# Fitting a minibinder to an NAD-binding domain

Exposed hydrophobic side chains pose a problem of shape: a partner must cover them without crowding them or stranding its own polar groups away from water. Such a surface, edged with charges and backbone groups, is the site here. It belongs to an aspartate/homoserine dehydrogenase NAD-binding domain-containing protein from Gammaproteobacteria, and the partner is a helical, 92-residue minibinder. All structures and effects below are predictions, with no binding measurements behind them.

Target: MADDTVNGDIRVALVGLGEIGELFAEMLLEQTQVKNAPVKIVAVADRHLDSPIALGFAQNNIPVFEDALDLVDLGDKVDIIFNLTENPSVDVSMNLRLMKNKNRHTVIVPVMVAKLLQVFFAD

Starting binder: QESRKERRKKIAAEILQNLQEIEKEIESSDDSEEEELAIATSSYVRALEALLEIMFAFKGIKPNKKKKEELAQEILNDEDFLEALEKAIKNQ

Predicted structure:
């Protein structure tokens, strides 16, 4: 298929597929089931590559990484990375990697902002 | 309905607290590249812009980048952060 990184799609990545991450991912996948959805999950990261949800992403041709910093290293291919772990040191690590890579495009979204987005979608 | 408003207020307060904690962690570091510190301290402005971009995209609205930046900064500078955010989303 043609590469669907066409302008207009917001390319997001998810870090952490635990309880919060699973619920957020399910909500986002539900919102993006329609054709031409404005948001596309392009990669995820989770320490447990063998978990059912990680395997589900892999089976749908979405890359699964073990290390969140691998998502940052995707560079301009990812617009937004949601930190869905409840570990703020993950935010710090990814922001420091963005600075080291001199990436001014990609945005790290802390878990509390992701939760706020989820609450607005529940409306 | 009351619990939904209270939940949003708690989330907004935690966002502000997390921003302050990130700033403290960067200030305590001996890693002192000024440009990179400025990027880290502005990360919550950019996270709010990202939230607005997603919300508007699902509503079929594509405001330009200047409008998103102005809304994000206006929201963060408002003394009632959550109410400003709700107004920005609902008035589109």
């Amino acid at each position: 298929m043609a590469d669907d990184t066409v302008n207009g799609d917001i390319r997001v990545a998810l870090v952490g597929l635990g309880e919060i991450g699973e619920l957020f991912a399910e909500m986002l996948l539900e919102q993006t089931q329609v054709k031409n959805a404005p948001v596309k999950i392009v990669a995820v990261a989770d320490r447990h590559l063998d978990s059912p949800i990680a395997l589900g992403f892999a089976q749908n041709n979405i890359p699964v990484f073990e290390d969140a910093l691998d998502l940052v290293d995707l560079g301009d291919k990812v617009d937004i990375i949601f930190n869905l772990t409840e570990n703020p040191s993950v935010d710090v690590s990814m922001n420091l990697r963005l600075m080291k890579n001199k990436n001014r495009h990609t945005v790290i979204v802390p878990v509390m902002v992701a939760k706020l987005l989820q609450v607005f979608f529940a409306d | 309905q009351e619990s939904r408003k209270e939940r949003r207020k708690k989330i907004a307060a935690e966002i502000l607290q997390n921003l302050q904690e990130i700033e403290k962690e960067i200030e305590s570091s001996d890693d002192s590249e000024e440009e990179e510190l400025a990027i880290a301290t502005s990360s919550y402005v950019r996270a709010l812009e990202a939230l607005l971009e997603i919300m508007f995209a699902f509503k079929g609205i594509k405001p330009n980048k200047k409008k998103k930046e102005e809304l994000a900064q206006e929201i963060l500078n408002d003394e009632d952060f959550l109410e400003a955010l709700e107004k920005a989303i609902k008035n589109q």

Each candidate mutates the incumbent, the best binder so far, and is compared with it. Residue numbers refer to the binder unless marked as the target's.

## Candidate 1

Q: What do R4K (helix 1), L51F (helix 2) and K62R (a loop) do?

A: They are predicted to be advantageous, and this becomes the incumbent. F51 keeps leucine's contacts with target V113, L116 and L117 and adds F120, plausibly a good aromatic pairing. Position 4 trades a salt bridge with target D123 for a hydrogen bond to the A122 backbone, while R62 bonds to the backbone of target N7 and G8. The credit cannot be divided.

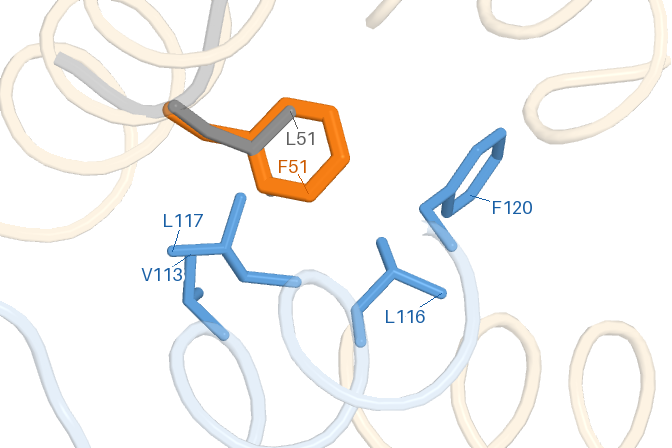
L51F beside target V113, L116, L117 and F120, with the old side chain gray, the new one orange and the target blue. Throughout, dashed lines are the polar contacts of just the one model drawn; the text follows the consensus of the predictions, so the two can differ.

## Candidate 2

Q: How do K4E and E14K in helix 1 fare with F51M?

A: The modelled interface deteriorates sharply, so the incumbent stays. E4 loses the backbone bond and M51 no longer reaches target F120, although K14 still meets target M112. I15 also parts from target M112 and V113, suggesting that helix 1 sits less snugly.

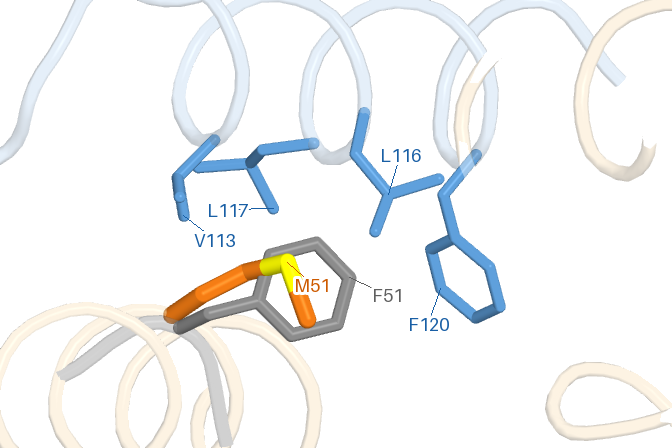
F51M with target V113, L116, L117 and F120.

## Candidate 3

Q: What follows from E14D plus A47E and A50K in helix 2?

A: The calculation strongly disfavors them, and they are dropped. No reliable pose emerges. In the incumbent, A47 faces target V109 and V113, and A50 faces target I80 and V107, so long charged side chains probably lack both room and water there.

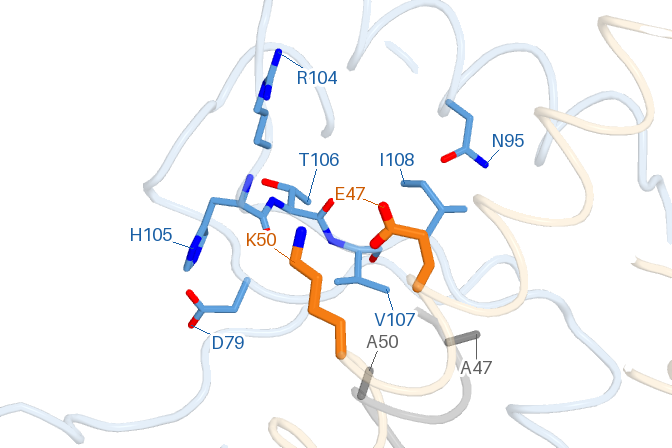
A47E and A50K, laid onto the earlier pose, near target H105, V107 and I108.

## Candidate 4

Q: What about A47G alone?

A: It is expected to enhance affinity and is kept. Glycine only grazes the target valines that alanine touched, but S43 gains a hydrogen bond to the target I108 backbone, and R7 meets target V119. Glycine usually costs helix stability; here, losing a methyl group may let helix 2 settle closer.

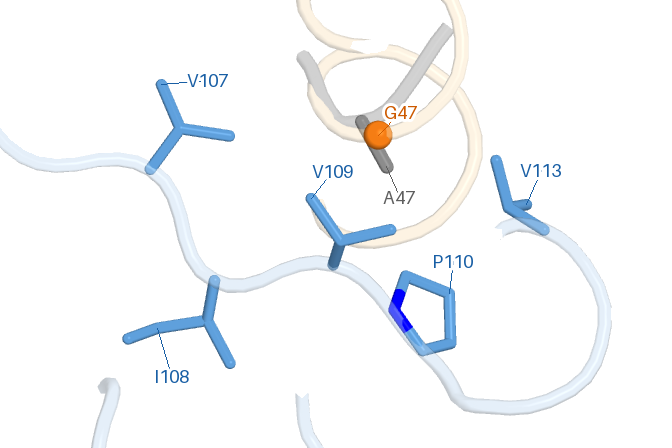
A47G opposite target V107, I108, V109, P110 and V113.

## Candidate 5

Q: What happens with R7K and R8N in helix 1, together with F51I?

A: The set is predicted to be very damaging and is discarded. K7 lacks arginine's salt bridge to target D123, and both N8 and I51 lose target F120. Backbone bonds from S43 to target I108 and R46 to target R104 also vanish.

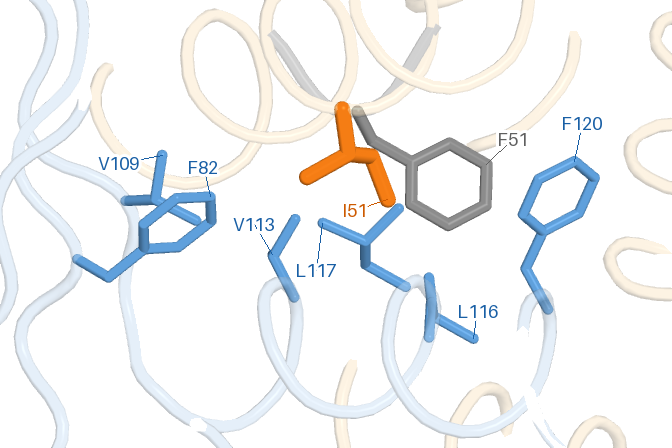
F51I among target V113, L116, L117 and F120.

## Candidate 6

Q: How do R8T, I54T (helix 2) and E86K (helix 4) compare?

A: They are expected to hurt badly, leaving the incumbent in place. I54 fills a hollow lined by target V39, I80, F82, L117 and F121; the smaller, more polar threonine retains only F82. Positions 8 and 86 both release target F120, so several losses may contribute.

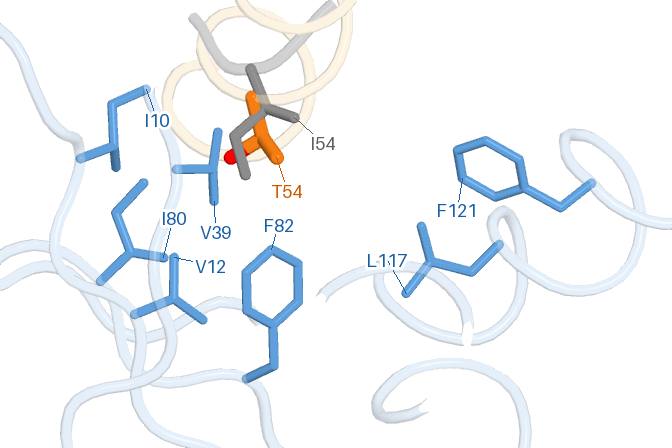
I54T with target V39, I80, F82, L117 and F121.

## Candidate 7

Q: What is the effect of I11M (helix 1), I54F and R62Y?

A: Predicted affinity falls steeply, and none is retained. F54 reaches target V12 and L28 but gives up I80 and F121, suggesting that a ring fits the hollow differently. M11 loses target V119, and Y62 exchanges a backbone bond for contact with target P38.

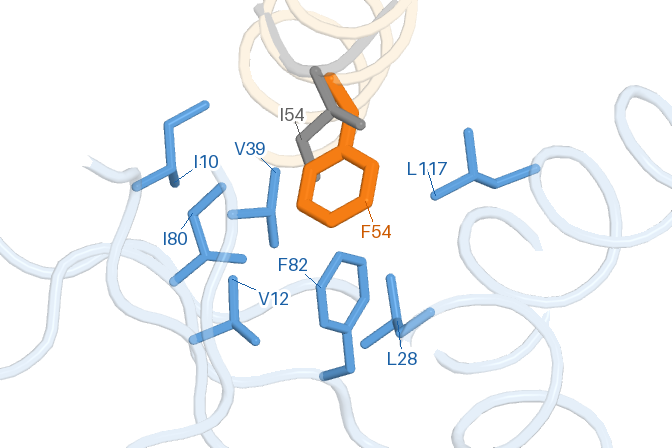
I54F among target V12, L28, V39, F82 and L117.

## Candidate 8

Q: What do E36D and A57G, both in helix 2, bring?

A: The pair is heavily disfavored by the calculation and set aside. Previously E36 touched target V92 and A57 touched target P38; now the binder cannot be placed with confidence. Both replacements are shorter and poorer helix formers, which may matter.

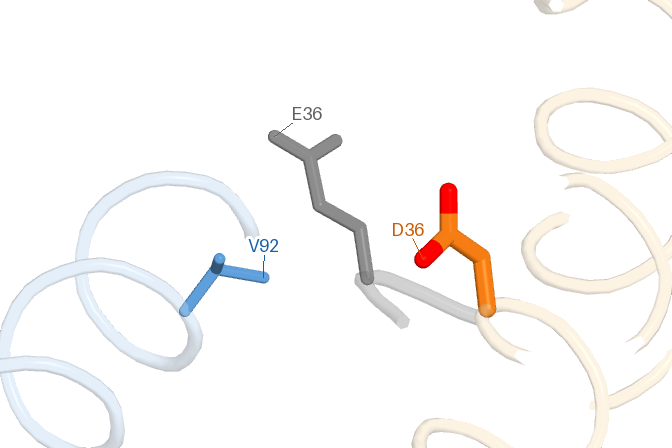
E36D, laid onto the earlier pose, beside target V92.

## Candidate 9

Q: And I11T by itself?

A: It is predicted to be severely damaging, so isoleucine stays. I11 spans target M112, K115, L116 and V119, whereas threonine touches only L116. This isolated mutation suggests that the position needs substantial nonpolar surface.

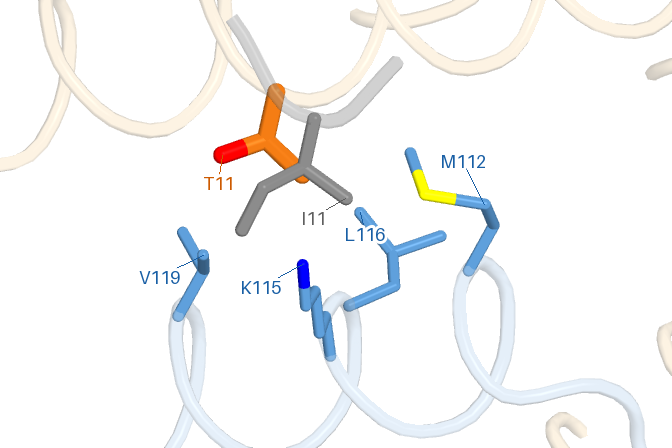
I11T facing target M112, K115, L116 and V119.

## Candidate 10

Q: How do E14Q and I15V in helix 1 work with L48I in helix 2?

A: The modelled interface improves, giving a new incumbent. I48 rests against target V113, which leucine only brushed. Q14 still meets target M112, and V15 keeps target M112, V113 and L116. Less charge and a neater fit may help, though no mutation is isolated.

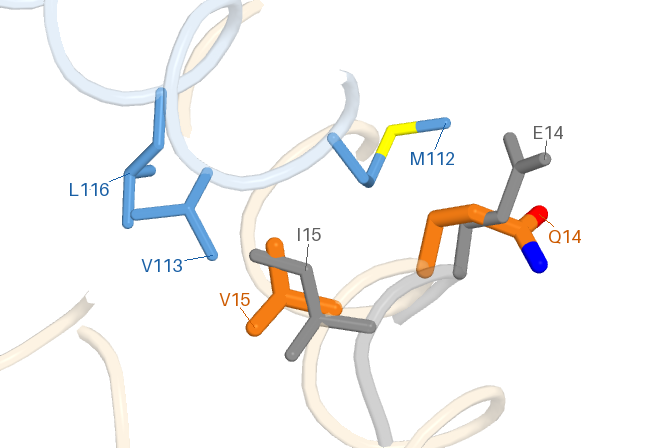
I15V and E14Q with target M112, V113 and L116.

## Candidate 11

Q: What comes of I11V, Y44F (helix 2) and E86H?

A: They are expected to reduce affinity greatly and are not kept. V11 holds target K115 but loses M112 and L116, again suggesting too little reach. F44 shifts from target P110 toward M112, while H86 stays on target F120.

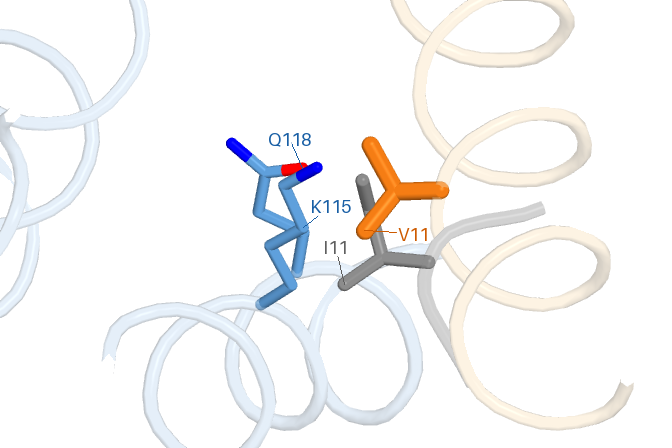
I11V near target K115 and Q118, with the old binder laid onto the new pose.

## Candidate 12

Q: What if helix 1 carries R7E, R8H and I11L?

A: The calculation disfavors this by a wide margin; the incumbent stands. H8 loses arginine's contact and backbone bond with target F120. L11 swaps target M112 for V119, and E7 has no lasting partner, perhaps being repelled by target D123.

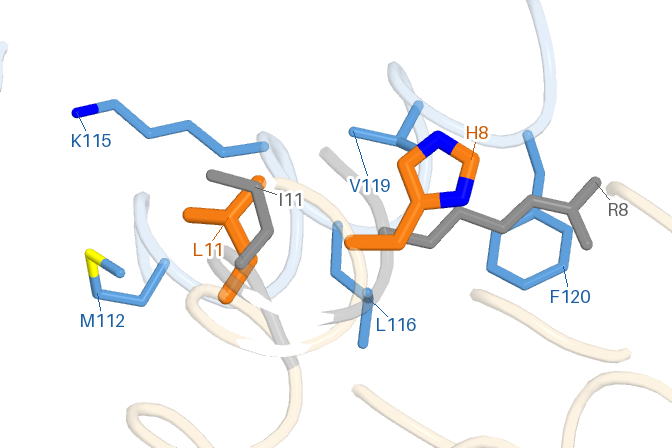
I11L and R8H with target M112, K115, L116, V119 and F120.

## Candidate 13

Q: How do V15I, I54V and M55L (helix 2) perform?

A: They are expected to hurt, and the incumbent remains. Positions 15 and 55 keep their partners, but V54 retains only target L117 from its hollow. With threonine and phenylalanine also in disfavored candidates, isoleucine's particular shape seems to matter.

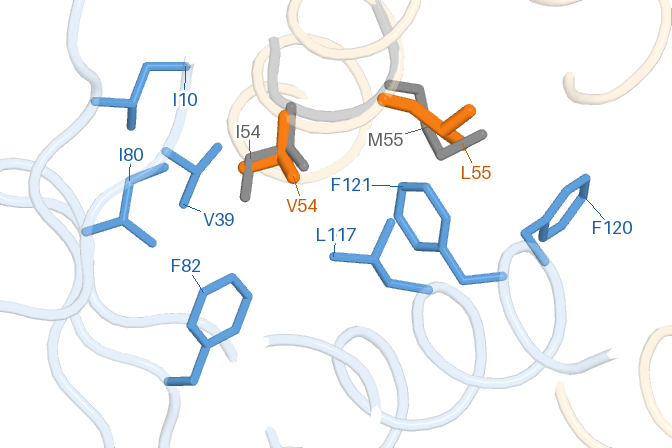
I54V and M55L among target I80, F82, L117, F120 and F121.

## Candidate 14

Q: What results from R8W, F51Y and R62M?

A: The modelled interface deteriorates markedly, so these are discarded. Y51 loses target F120, perhaps because its hydroxyl suits the greasy surroundings poorly. W8 gains target L116 but forfeits the backbone bond, and M62 leaves target G8 and I10.

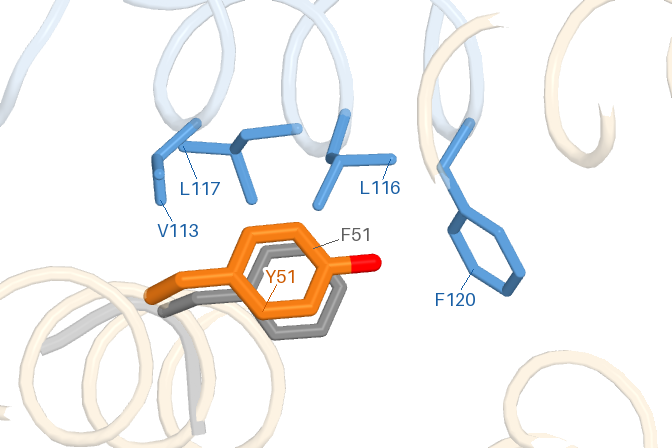
F51Y beside target V113, L116, L117 and F120.

## Candidate 15

Q: What do R7K and A40L (helix 2) do together?

A: The calculation favors them, and both are carried forward. A40 had no stable partner, whereas L40 reaches target P88, D91 and V92; neighboring I39 moves from target M99 to V92. Position 7 only skims the target before and after, so the added leucine surface is the likelier cause.

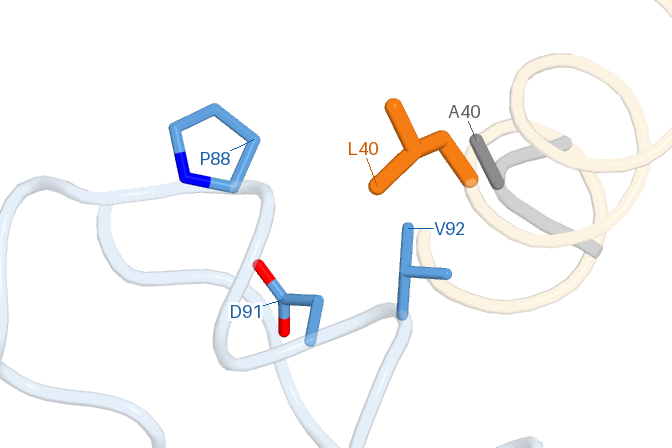
A40L against target P88, D91 and V92.

## Candidate 16

Q: What does S43N in helix 2 change?

A: It is predicted to be tolerated without benefit, so serine stays. Asparagine replaces the hydrogen bond to the target I108 backbone with one to target N95 and touches target I108 and P110, apparently an even exchange.

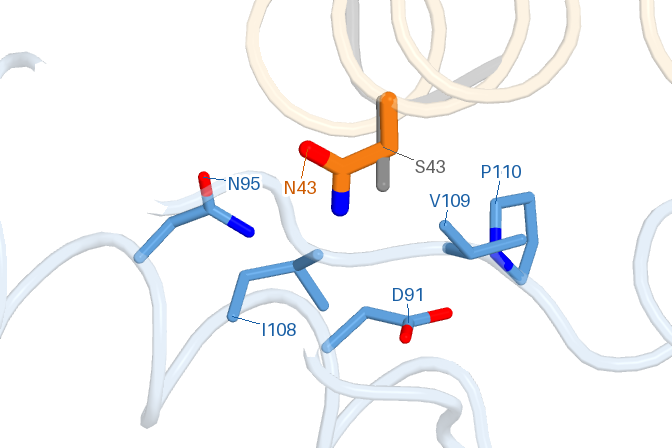
S43N near target N95, I108 and P110.

## Candidate 17

Q: How do K7R, K59N (helix 2) and N91M (a loop) fare?

A: Their predicted effect is about neutral, and the incumbent is unchanged. R7 leans more firmly on target V119, while positions 59 and 91 remain without steady target contacts, which may explain the indifference.

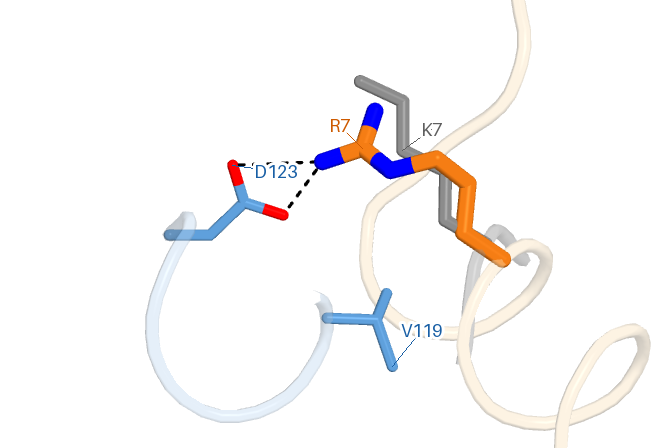
K7R with target V119 and D123.

## What this target wants

Candidate 15 is the best overall, with a confidently modelled interface predicted to be far better than the start. It carries R4K, R7K, E14Q, I15V, A40L, A47G, L48I, L51F and K62R.

Final binder: QESKKEKRKKIAAQVLQNLQEIEKEIESSDDSEEEELAILTSSYVRGIEAFLEIMFAFKGIRPNKKKKEELAQEILNDEDFLEALEKAIKNQ

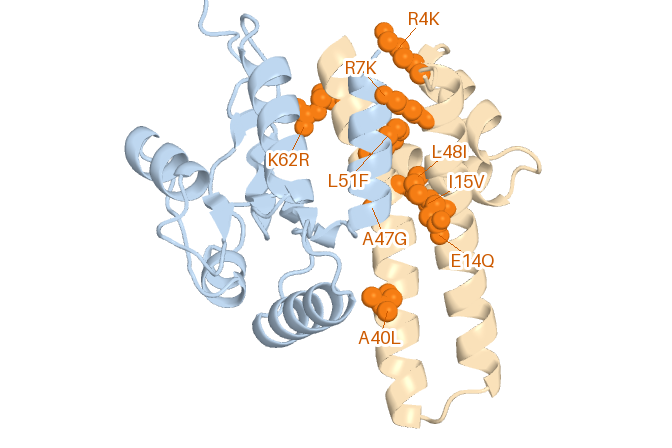
The final complex, with the target pale blue, the binder pale orange and side chains that differ from the start as orange spheres.

The predictions favor closely fitted hydrophobic side chains: I11 and V15 along target M112 and L116, I54 in the hollow by target F82, and F51, M55 and helix 4 around target F120. F58 covers target P38 and F121, and L40 extends the interface to target V92. Position 47 does best as glycine.

At the edges, they favor side chains that can hydrogen-bond to target backbone, namely K4, R8, S43 and R46, though asparagine also serves at 43. They argue against threonine at 11 and, less certainly because those mutations came in groups, against other replacements for R8, I11, F51 or I54, charges at 47 and 50, and shortening 36 and 57 together.